# Designing a nanobody against a peptidyl-prolyl isomerase

The target is a peptidyl-prolyl cis-trans isomerase from the Terrabacteria group.

Target sequence: MKIIKFEIILKDGKKMQAELFPELAPISVENFVNLIKNKYFDGLIFHRVIKDFMIQGGGMDVKMNEKGGLEPIKGEFSINGWNKNATNLKHLPGVLSMARTNDMNSATSQFFIVTGDASFLDGQYASFGKLSNEESLKIALEISNCETTTHDYHDDVPTEPIIIETMNLI

Starting nanobody, numbered sequentially along its chain: QVQLQESGGGLVQAGGSLRLSCTTSGFTSSIFYVSWFRQAPGEEREFVGRIYTRDGDTRYADSVKGRFTISRDNAKNTFYLQMNSLKTEDTAVYYCAALRYIGTSFYWGQGTQVTVSS

Predicted structure:
């Protein structure tokens, strides 16, 4: 199966490596690769982290302002009528998937990395990649266990911002 | 596709009790928690309490702790706010809101008026 590799470099110097699966979620992968190439994620944070579940980021800056400026993409998951292998990548630790609103065709840039068994999400969110190795998963787990607070109506916000320095295709 | 509808509001005397309902529909298994908020005229919307769907844990604002209880009936996809020992300052429009496990914002109900008379 074809894969596209990339890395997430955090401001503290930690690095996560991941793989994208264009055959499972071609629209989501193309969108994400374009965002990486355009450096869209530079300076954005993981703004929502939940122990034993996931870390979510890619849409908010350090002031909790939404970056925006993107067109939504079609949701590549079974309850939206997408049946091209989208349901075969289960939401298990290390999986990357697209966040969205209640509108199934509303994903833009926000994504999450699964850190616990989240298979109850299967068929409802477009899983499109996974972390490449155990070291990357350990970093995601550490992030998911960080201290959190409430900011306005946003719960589970890391008290110390977890900042994406950049992402690179590799 | 999570939809919420509040009901059970009305007029009640101070010291009395009232139970609000929040009926959910759509992809209800995706709900991480349901919160209750309230808004008095000319004031900002204020947190009242919440219930987490996975383990049933609850959390309350100090102003209502000990008087209000949040509960759930999974068979009816309904969340309840039991309000006891009501005070005139509890007068507000009450909203339920759901946050999904993965989402970008709350899903809000339309609100139900609670009026506490002295």
């Amino acid at each position: 199966m074809k894969i596209i590799k990339f890395e997430i470099i955090l401001k503290d110097g930690k690095k996560m490596q991941a793989e994208l699966f264009p055959e499972l979620a071609p629209i989501s992968v193309e969108n994400f690769v374009n965002l990486i190439k355009n450096k869209y994620f530079d300076g954005l944070i993981f703004h929502r982290v939940i122990k034993d579940f996931m870390i979510q980021g890619g849409g908010m800056d350090v002031k909790m302002n939404e970056k925006g400026g993107l067109e939504p993409i079609k949701g590549e998951f079974s309850i939206n009528g997408w049946n091209k292998n989208a349901t075969n990548l289960k939401h298990l630790p290390g999986v990357l998937s697209m966040a969205r609103t209640n509108d199934m065709n509303s994903a833009t840039s926000q994504f999450f990395i699964v850190t616990g068994d989240a298979s109850f999400l299967d068929g409802q969110y477009a899983s499109f990649g996974k972390l490449s190795n155990e070291e990357s998963l350990k970093i995601a787990l550490e992030i998911s266990n960080c201290e959190t607070t409430t900011h306005d109506y946003h719960d589970d916000v890391p008290t110390e911002p977890i900042i994406i320095e950049t992402m690179n295709l590799i | 596709q999570v939809q919420l509808q509040e009901s059970g509001g009305g007029l009640v005397q101070a010291g009395g009790s009232l139970r609000l309902s929040c009926t959910t529909s759509g992809f209800t298994s995706s709900i991480f928690y349901v919160s209750w908020f309230r808004q008095a005229p000319g004031e900002e919307r204020e947190f009242v309490g919440r219930i987490y769907t996975r383990d049933g844990d609850t959390r309350y604002a100090d102003s209502v702790k000990g008087r209000f209880t949040i509960s759930r009936d999974n068979a009816k996809n309904t969340f309840y706010l039991q309000m006891n020992s009501l005070k005139t300052e509890d007068t507000a429009v009450y909203y339920c809101a759901a946050l999904r496990y993965i989402g970008t914002s709350f899903y809000w109900g339309q609100g139900t008026q609670v009026t506490v008379s002295s």

All structures and binding effects here are computed predictions, and none has been measured.

## CDR2 and the center of CDR3

Problem: What is your best estimate of whether the binder substitutions Arg50Asp and Arg54Val strengthen, weaken or preserve binding?

Solution: They weaken it, by this estimate. In CDR2, Arg50 forms a salt bridge with target Asp155, and Arg54 grazes target Phe120. An aspartate facing Asp155 may be repelled, but the candidate has no reliable pose to check. The starting design remains the template, the best design so far, on which each candidate is built.

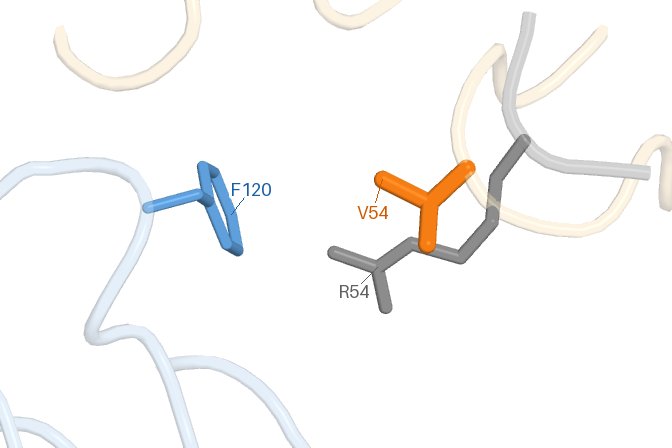
Arg54Val beside target Phe120, with the old side chain gray, the new one orange and the target blue. In every panel, a dashed line is a polar contact in that particular model; some don't hold up in repeat predictions, and the text doesn't count them.

Problem: Is Gly103Arg in CDR3 likely to harm binding?

Solution: Yes, it is predicted to be harmful. The glycine backbone hydrogen-bonds to target Gln56, whereas the arginine candidate cannot be placed with confidence. The loop may need glycine's small size or flexibility here, and the template keeps it.

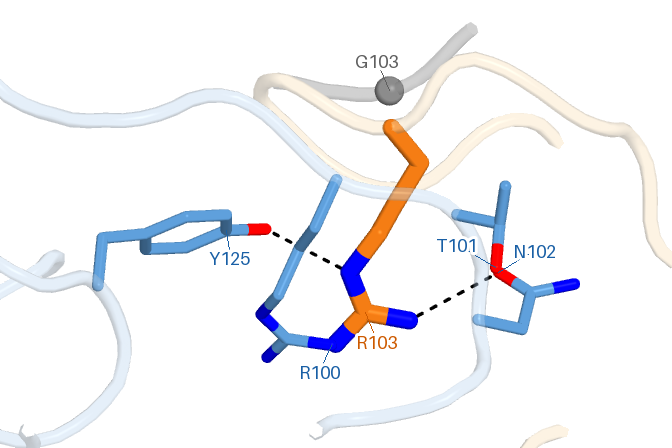
Gly103Arg with target Arg100, Thr101, Asn102 and Tyr125.

Problem: Briefly, what do Arg50Thr and Tyr101Lys do to binding?

Solution: They greatly impair predicted binding and are dropped. Threonine cannot form the salt bridge to target Asp155. In CDR3, Tyr101 rests against target Phe53 and Phe120, an aromatic surface that probably suits a charged lysine poorly. No dependable pose emerges, and either substitution could be responsible.

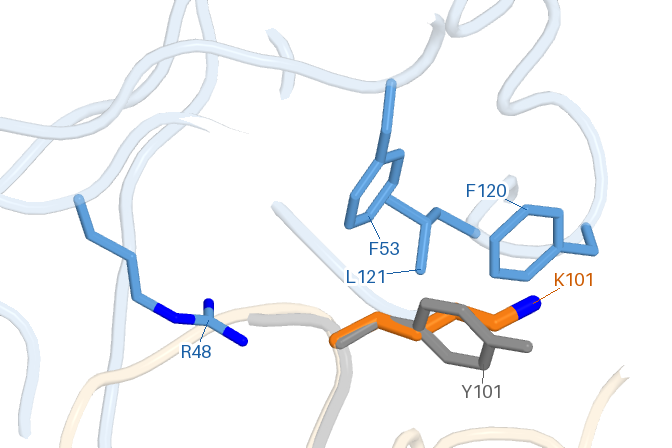
Tyr101Lys laid onto the earlier design's pose, with target Arg48, Phe53, Phe120 and Leu121.

Problem: Would you estimate that Arg100Leu in CDR3 strengthens, weakens or preserves binding?

Solution: It strengthens binding, by this estimate, and enters the template. The binder's arginine hydrogen-bonds to target Thr101 and Tyr125 but lies near the target's own Arg100. Leucine gives up those bonds and keeps the backbone bond to target Arg48. The pose shifts, bringing binder Val2 and Gly26 against target Asn102 and binder Thr28 to target Arg100. A nonpolar side chain plausibly fits better here, partly by removing repulsion.

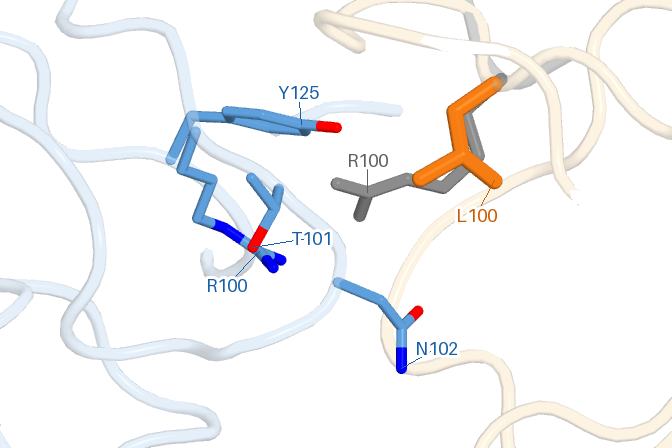
Binder Arg100Leu with target Arg100, Thr101, Asn102 and Tyr125.

## CDR1 and the contacts around target Asn102 and Asp155

Problem: Are Gly26Arg and Arg50Ala likely to harm binding?

Solution: Yes, harm is expected, and the template stands. Binder Gly26 bonds through its backbone to target Asn102, and binder Arg50 pairs with target Asp155. Neither replacement holds a lasting contact, and binder Thr28 loses hydrogen bonds too. New packing by binder Phe27 apparently fails to compensate.

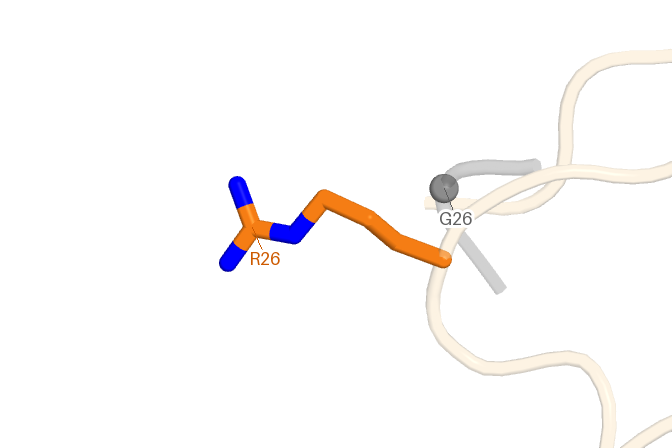
Gly26Arg, with the old binder laid onto the new pose and no target residue near enough to draw.

Problem: In brief, how do Tyr33Lys and Tyr52Arg affect binding?

Solution: They improve modelled binding, and both join the template. In CDR1, lysine replaces tyrosine's hydrogen bond to target Asp155 with packing and a salt bridge, while binder Arg50 loses its own bridge there. Position 52 in CDR2 has no stable contact before or after. The new charge pair is a plausible cause, though the two substitutions are not tested separately.

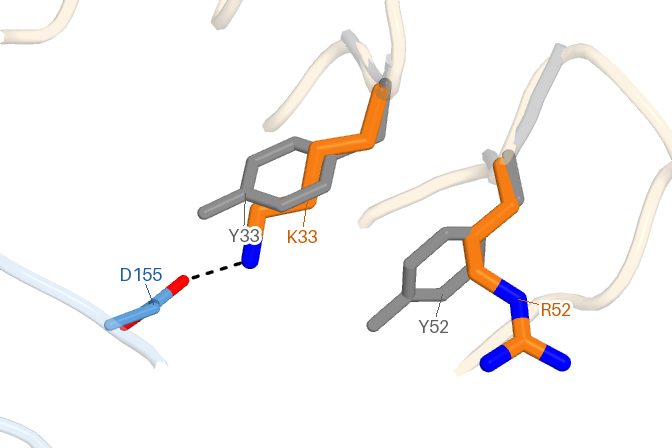
Tyr33Lys and Tyr52Arg with target Asp155.

Problem: Do you expect Lys33Ala with Leu100Arg to strengthen, weaken or preserve binding?

Solution: The pair weakens it greatly, by this estimate, and is discarded. Alanine loses the salt bridge to target Asp155, although binder Arg59 picks one up. Arginine again puts positive charge near target Arg100, and binder Gly26 and Thr28 lose hydrogen bonds. Both changes in charge may contribute.

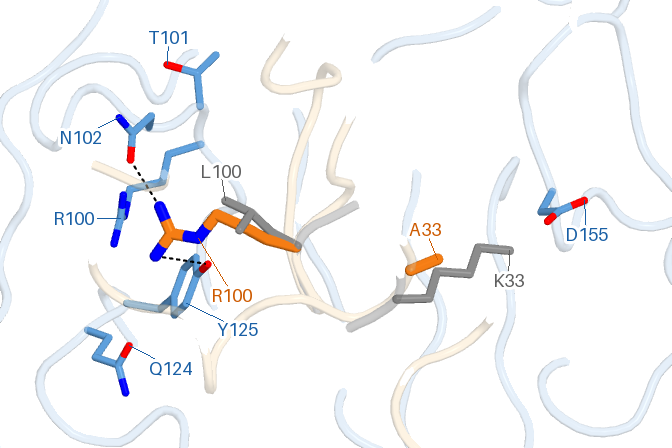
Leu100Arg and Lys33Ala with target Arg100, Asn102, Tyr125 and Asp155.

Problem: Is Ser29Arg with Phe106Thr likely to be harmful?

Solution: Yes, the predicted harm is large, so neither is kept. In CDR1, Ser29 hydrogen-bonds to target Gln124 and Tyr125. Arginine retains only the first bond and approaches the like-charged target Arg100. In CDR3, threonine scarcely reaches target Tyr153, where phenylalanine had packed. Repulsion and lost aromatic contact probably add up.

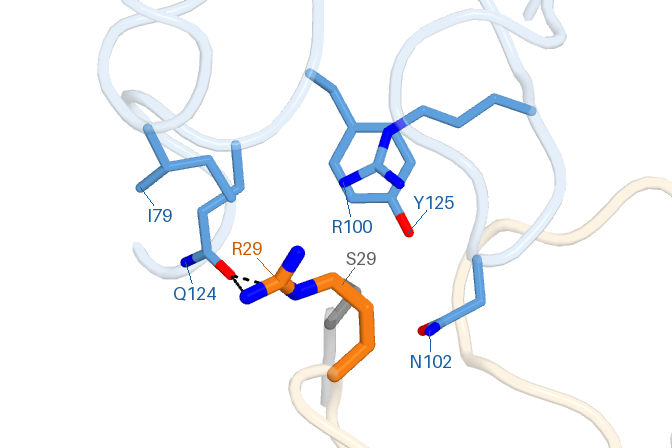
Ser29Arg with target Ile79, Arg100, Asn102, Gln124 and Tyr125.

Problem: Briefly, what do Ser30Asp and Phe32Pro in CDR1 mean for binding?

Solution: They sharply impair computed binding, leaving the template unchanged. Ser30 only brushes target Gln124, but Phe32 lies against target Ile50, and neither replacement keeps a steady contact. Binder Thr28 and Ser29 also lose hydrogen bonds, which suggests a wider disturbance of the loop, perhaps from proline's constrained backbone.

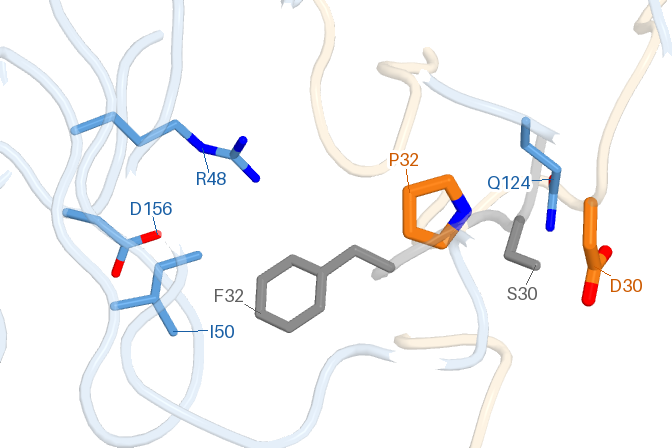
Phe32Pro and Ser30Asp with target Arg48, Ile50, Gln124 and Asp156.

Problem: By your estimate, do Lys33Glu and Leu100Asn strengthen, weaken or preserve binding?

Solution: They weaken predicted binding and are set aside. Glutamate puts a like charge beside target Asp155, where lysine made a salt bridge. Asparagine trades the backbone bond to target Arg48 for a hydrogen bond to target Asn102. Binder Arg50 and Arg52 gain bridges to target Asp155 and Asp156, respectively, seemingly without covering the cost.

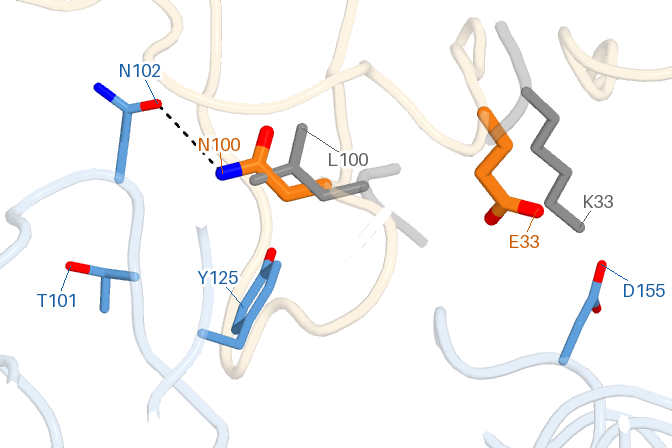
Leu100Asn and Lys33Glu with target Thr101, Asn102, Tyr125 and Asp155.

Problem: Is binding likely to suffer from Gly26Pro and Phe106Arg?

Solution: Yes, it is predicted to suffer, and the template stays. Arginine exchanges packing on target Tyr153 for a bond to that residue's backbone and a salt bridge with target Asp155. Proline loses glycine's bond to target Asn102, and binder Thr28 sheds hydrogen bonds. The losses appear to outweigh the added charge pair.

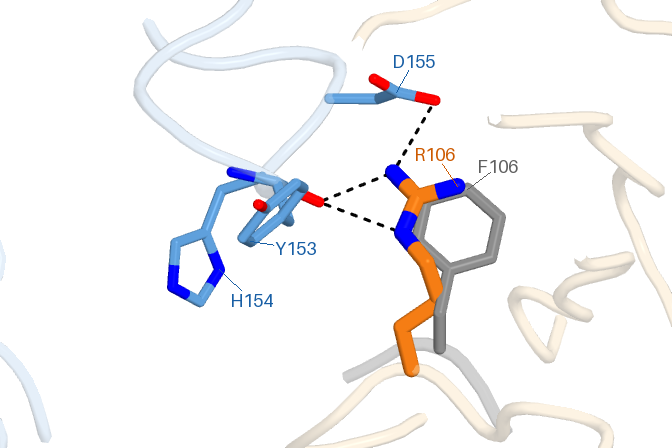
Phe106Arg with target Tyr153, His154 and Asp155.

## CDR3 and the surfaces around it

Problem: In short, how does Gly103Glu affect binding?

Solution: It impairs modelled binding and is not retained. Glutamate leans on target Thr101 but lacks glycine's backbone bond to target Gln56, and binder Leu99 leaves target Arg48. Since arginine also fares poorly here, size or backbone shape probably matters more than the sign of the charge.

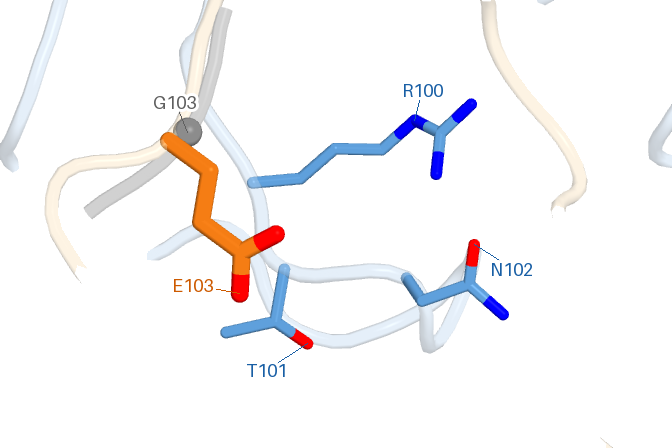
Gly103Glu with target Arg100, Thr101 and Asn102.

Problem: What is your estimate for Leu100Glu: stronger, weaker or unchanged binding?

Solution: Weaker, by this estimate, so leucine stays. An acid might seem a good partner for target Arg100, yet no salt bridge appears. Glutamate loses the backbone bond to target Arg48 and only skims its surroundings. Together with the arginine and asparagine candidates, this suggests a preference for a nonpolar side chain.

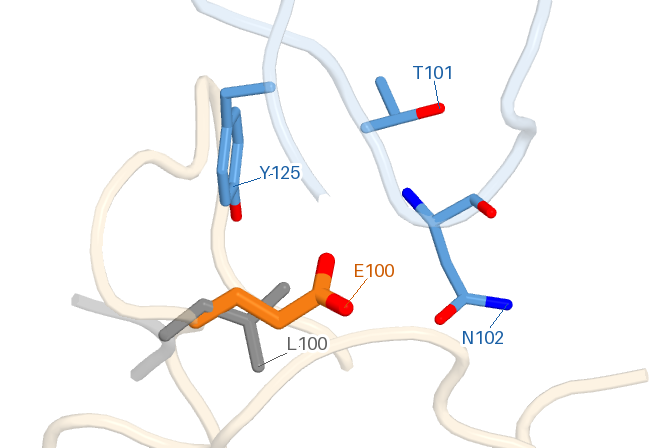
Leu100Glu with target Thr101, Asn102 and Tyr125.

Problem: Are Ser29Tyr and Arg54Leu likely to be harmful?

Solution: Yes, they are predicted to be very harmful and are dropped. Tyrosine lies against target Ile79 and Arg100, abandoning serine's bonds to target Gln124 and Tyr125. Leucine loses the packing that binder Arg54 makes on target Phe120 in this template. Position 29 may need a small polar residue, although both bulky replacements come with a second substitution.

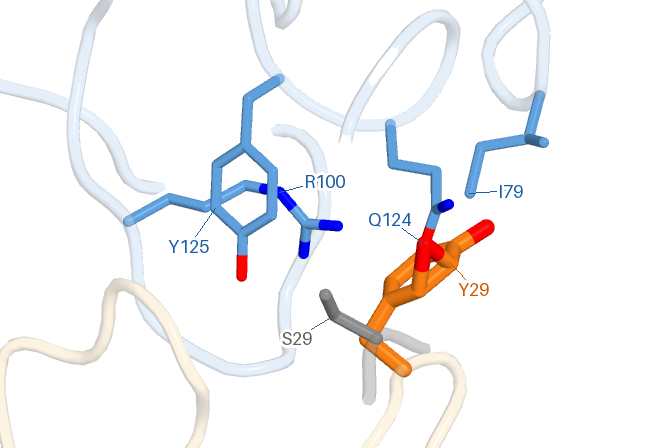
Ser29Tyr with target Ile79, Arg100, Gln124 and Tyr125.

Problem: Briefly, what happens to binding with Ile102Gln and Gly103Tyr?

Solution: Predicted binding falls steeply, and the template holds. Binder Ile102 nestles among target Phe53, Met54, Ala99, Phe112, Leu121 and Tyr125. Glutamine loses the first two and brings a polar amide into this hydrophobic pocket. Tyrosine meets target Arg100 and Thr101 but forfeits glycine's bond to target Gln56. Either change could be costly.

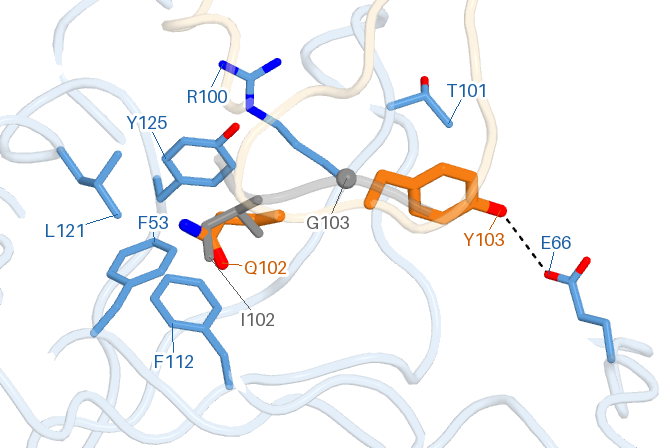
Ile102Gln and Gly103Tyr with target Phe53, Arg100, Thr101, Phe112, Leu121 and Tyr125.

Problem: Would you estimate that Leu99Gln and Thr104Trp strengthen, weaken or preserve binding?

Solution: They strengthen it greatly, by this estimate, and the candidate becomes the template. Where threonine rests on target Gln110, tryptophan spreads across target His47, Arg48, Met60, Met64, His154 and Val157, adding a backbone bond to His154. Glutamine reduces leucine's packing on target Arg48 to a light touch. The broad indole ring probably supplies the gain by covering surface that threonine leaves unused.

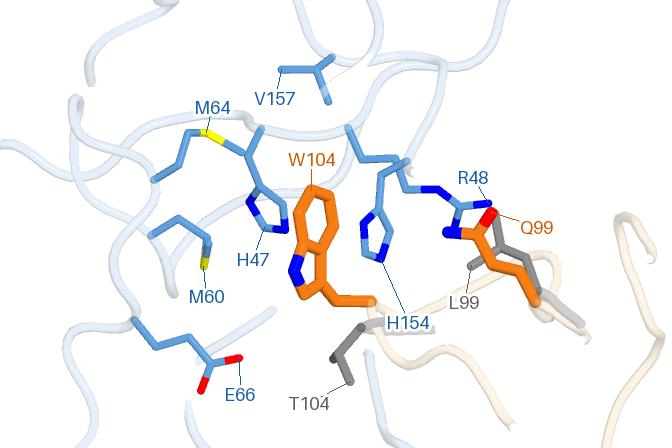
Thr104Trp and Leu99Gln with target His47, Arg48, Met60, Met64, His154 and Val157.

Problem: Is Gly103Thr with Trp104Ile likely to harm binding?

Solution: Yes, harm is predicted, and neither is adopted. Threonine keeps the backbone bond to target Gln56 but loses the one glycine now makes to target Arg48. Isoleucine leaves tryptophan's site for target Ala99, Arg100, Thr101 and Gln110. Hydrophobicity alone may be insufficient at position 104, though losing glycine could also explain the result.

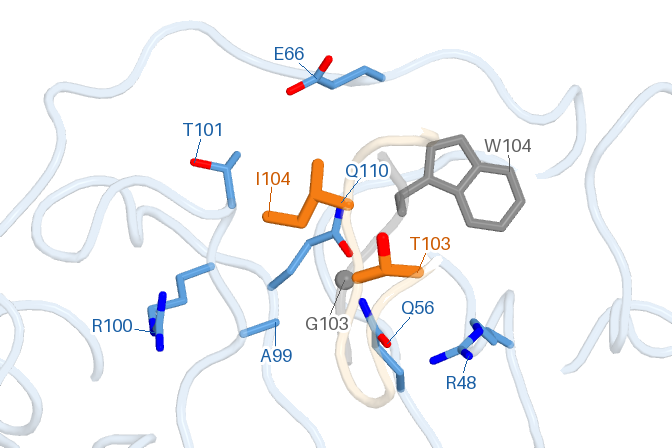
Trp104Ile and Gly103Thr with target Arg48, Gln56, Ala99, Arg100, Thr101 and Gln110.

Problem: In brief, what does Trp104Thr alone do to binding?

Solution: It impairs computed binding, so tryptophan stays. Threonine settles against target Arg100 and Gln110, giving up the histidine and methionine contacts. Because binder Gln99 remains, this candidate isolates a contribution from tryptophan. Whether glutamine also helps is unresolved.

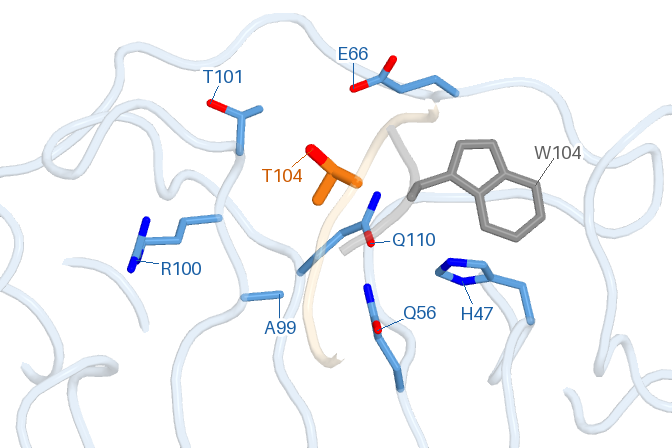
Trp104Thr with target His47, Gln56, Arg100 and Gln110.

## The whole interface

The best design carries Tyr33Lys, Tyr52Arg, Leu99Gln, Arg100Leu and Thr104Trp. It is predicted to bind far better than the starting nanobody, with a confidently modelled interface.

Final sequence: QVQLQESGGGLVQAGGSLRLSCTTSGFTSSIFKVSWFRQAPGEEREFVGRIRTRDGDTRYADSVKGRFTISRDNAKNTFYLQMNSLKTEDTAVYYCAAQLYIGWSFYWGQGTQVTVSS

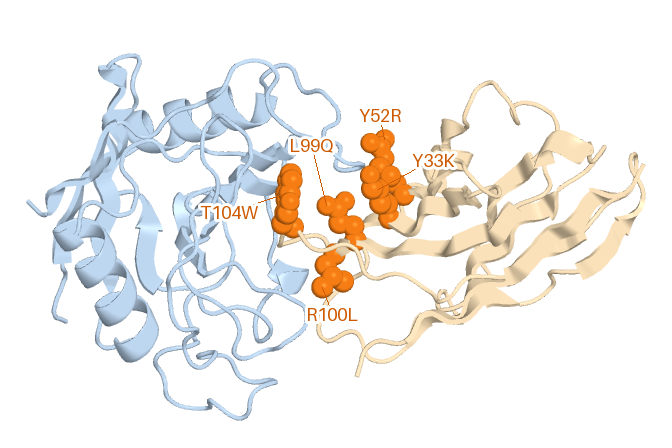
The final complex, with the target pale blue, the binder pale orange and side chains that differ from the start as orange spheres.

The predictions favor a largely hydrophobic CDR3 held by backbone hydrogen bonds to target Arg48 and Gln56. In the binder, that means nonpolar Leu100, aromatic Tyr101 against the target's phenylalanines, Ile102 in the hydrophobic pocket, glycine at 103 and a broad tryptophan ring at 104. Binder Phe106 adds aromatic packing on target Tyr153 and His154.

Around this core, they favor small CDR1 residues: Gly26 and Thr28 bonding to target Asn102, and Ser29 to target Gln124 and Tyr125. Binder Phe32 covers target Ile50, while the positive Lys33 and Arg59 pair with target Asp155. Much of this outer picture rests on contacts and paired substitutions, so individual roles are less certain.

The predictions disfavor either charge at binder position 100, replacing Gly103 and shrinking Trp104. More tentatively, they argue against bulk at 26 or 29, proline in CDR1, an acid facing target Asp155, and strongly polar replacements at binder positions 101, 102 or 106.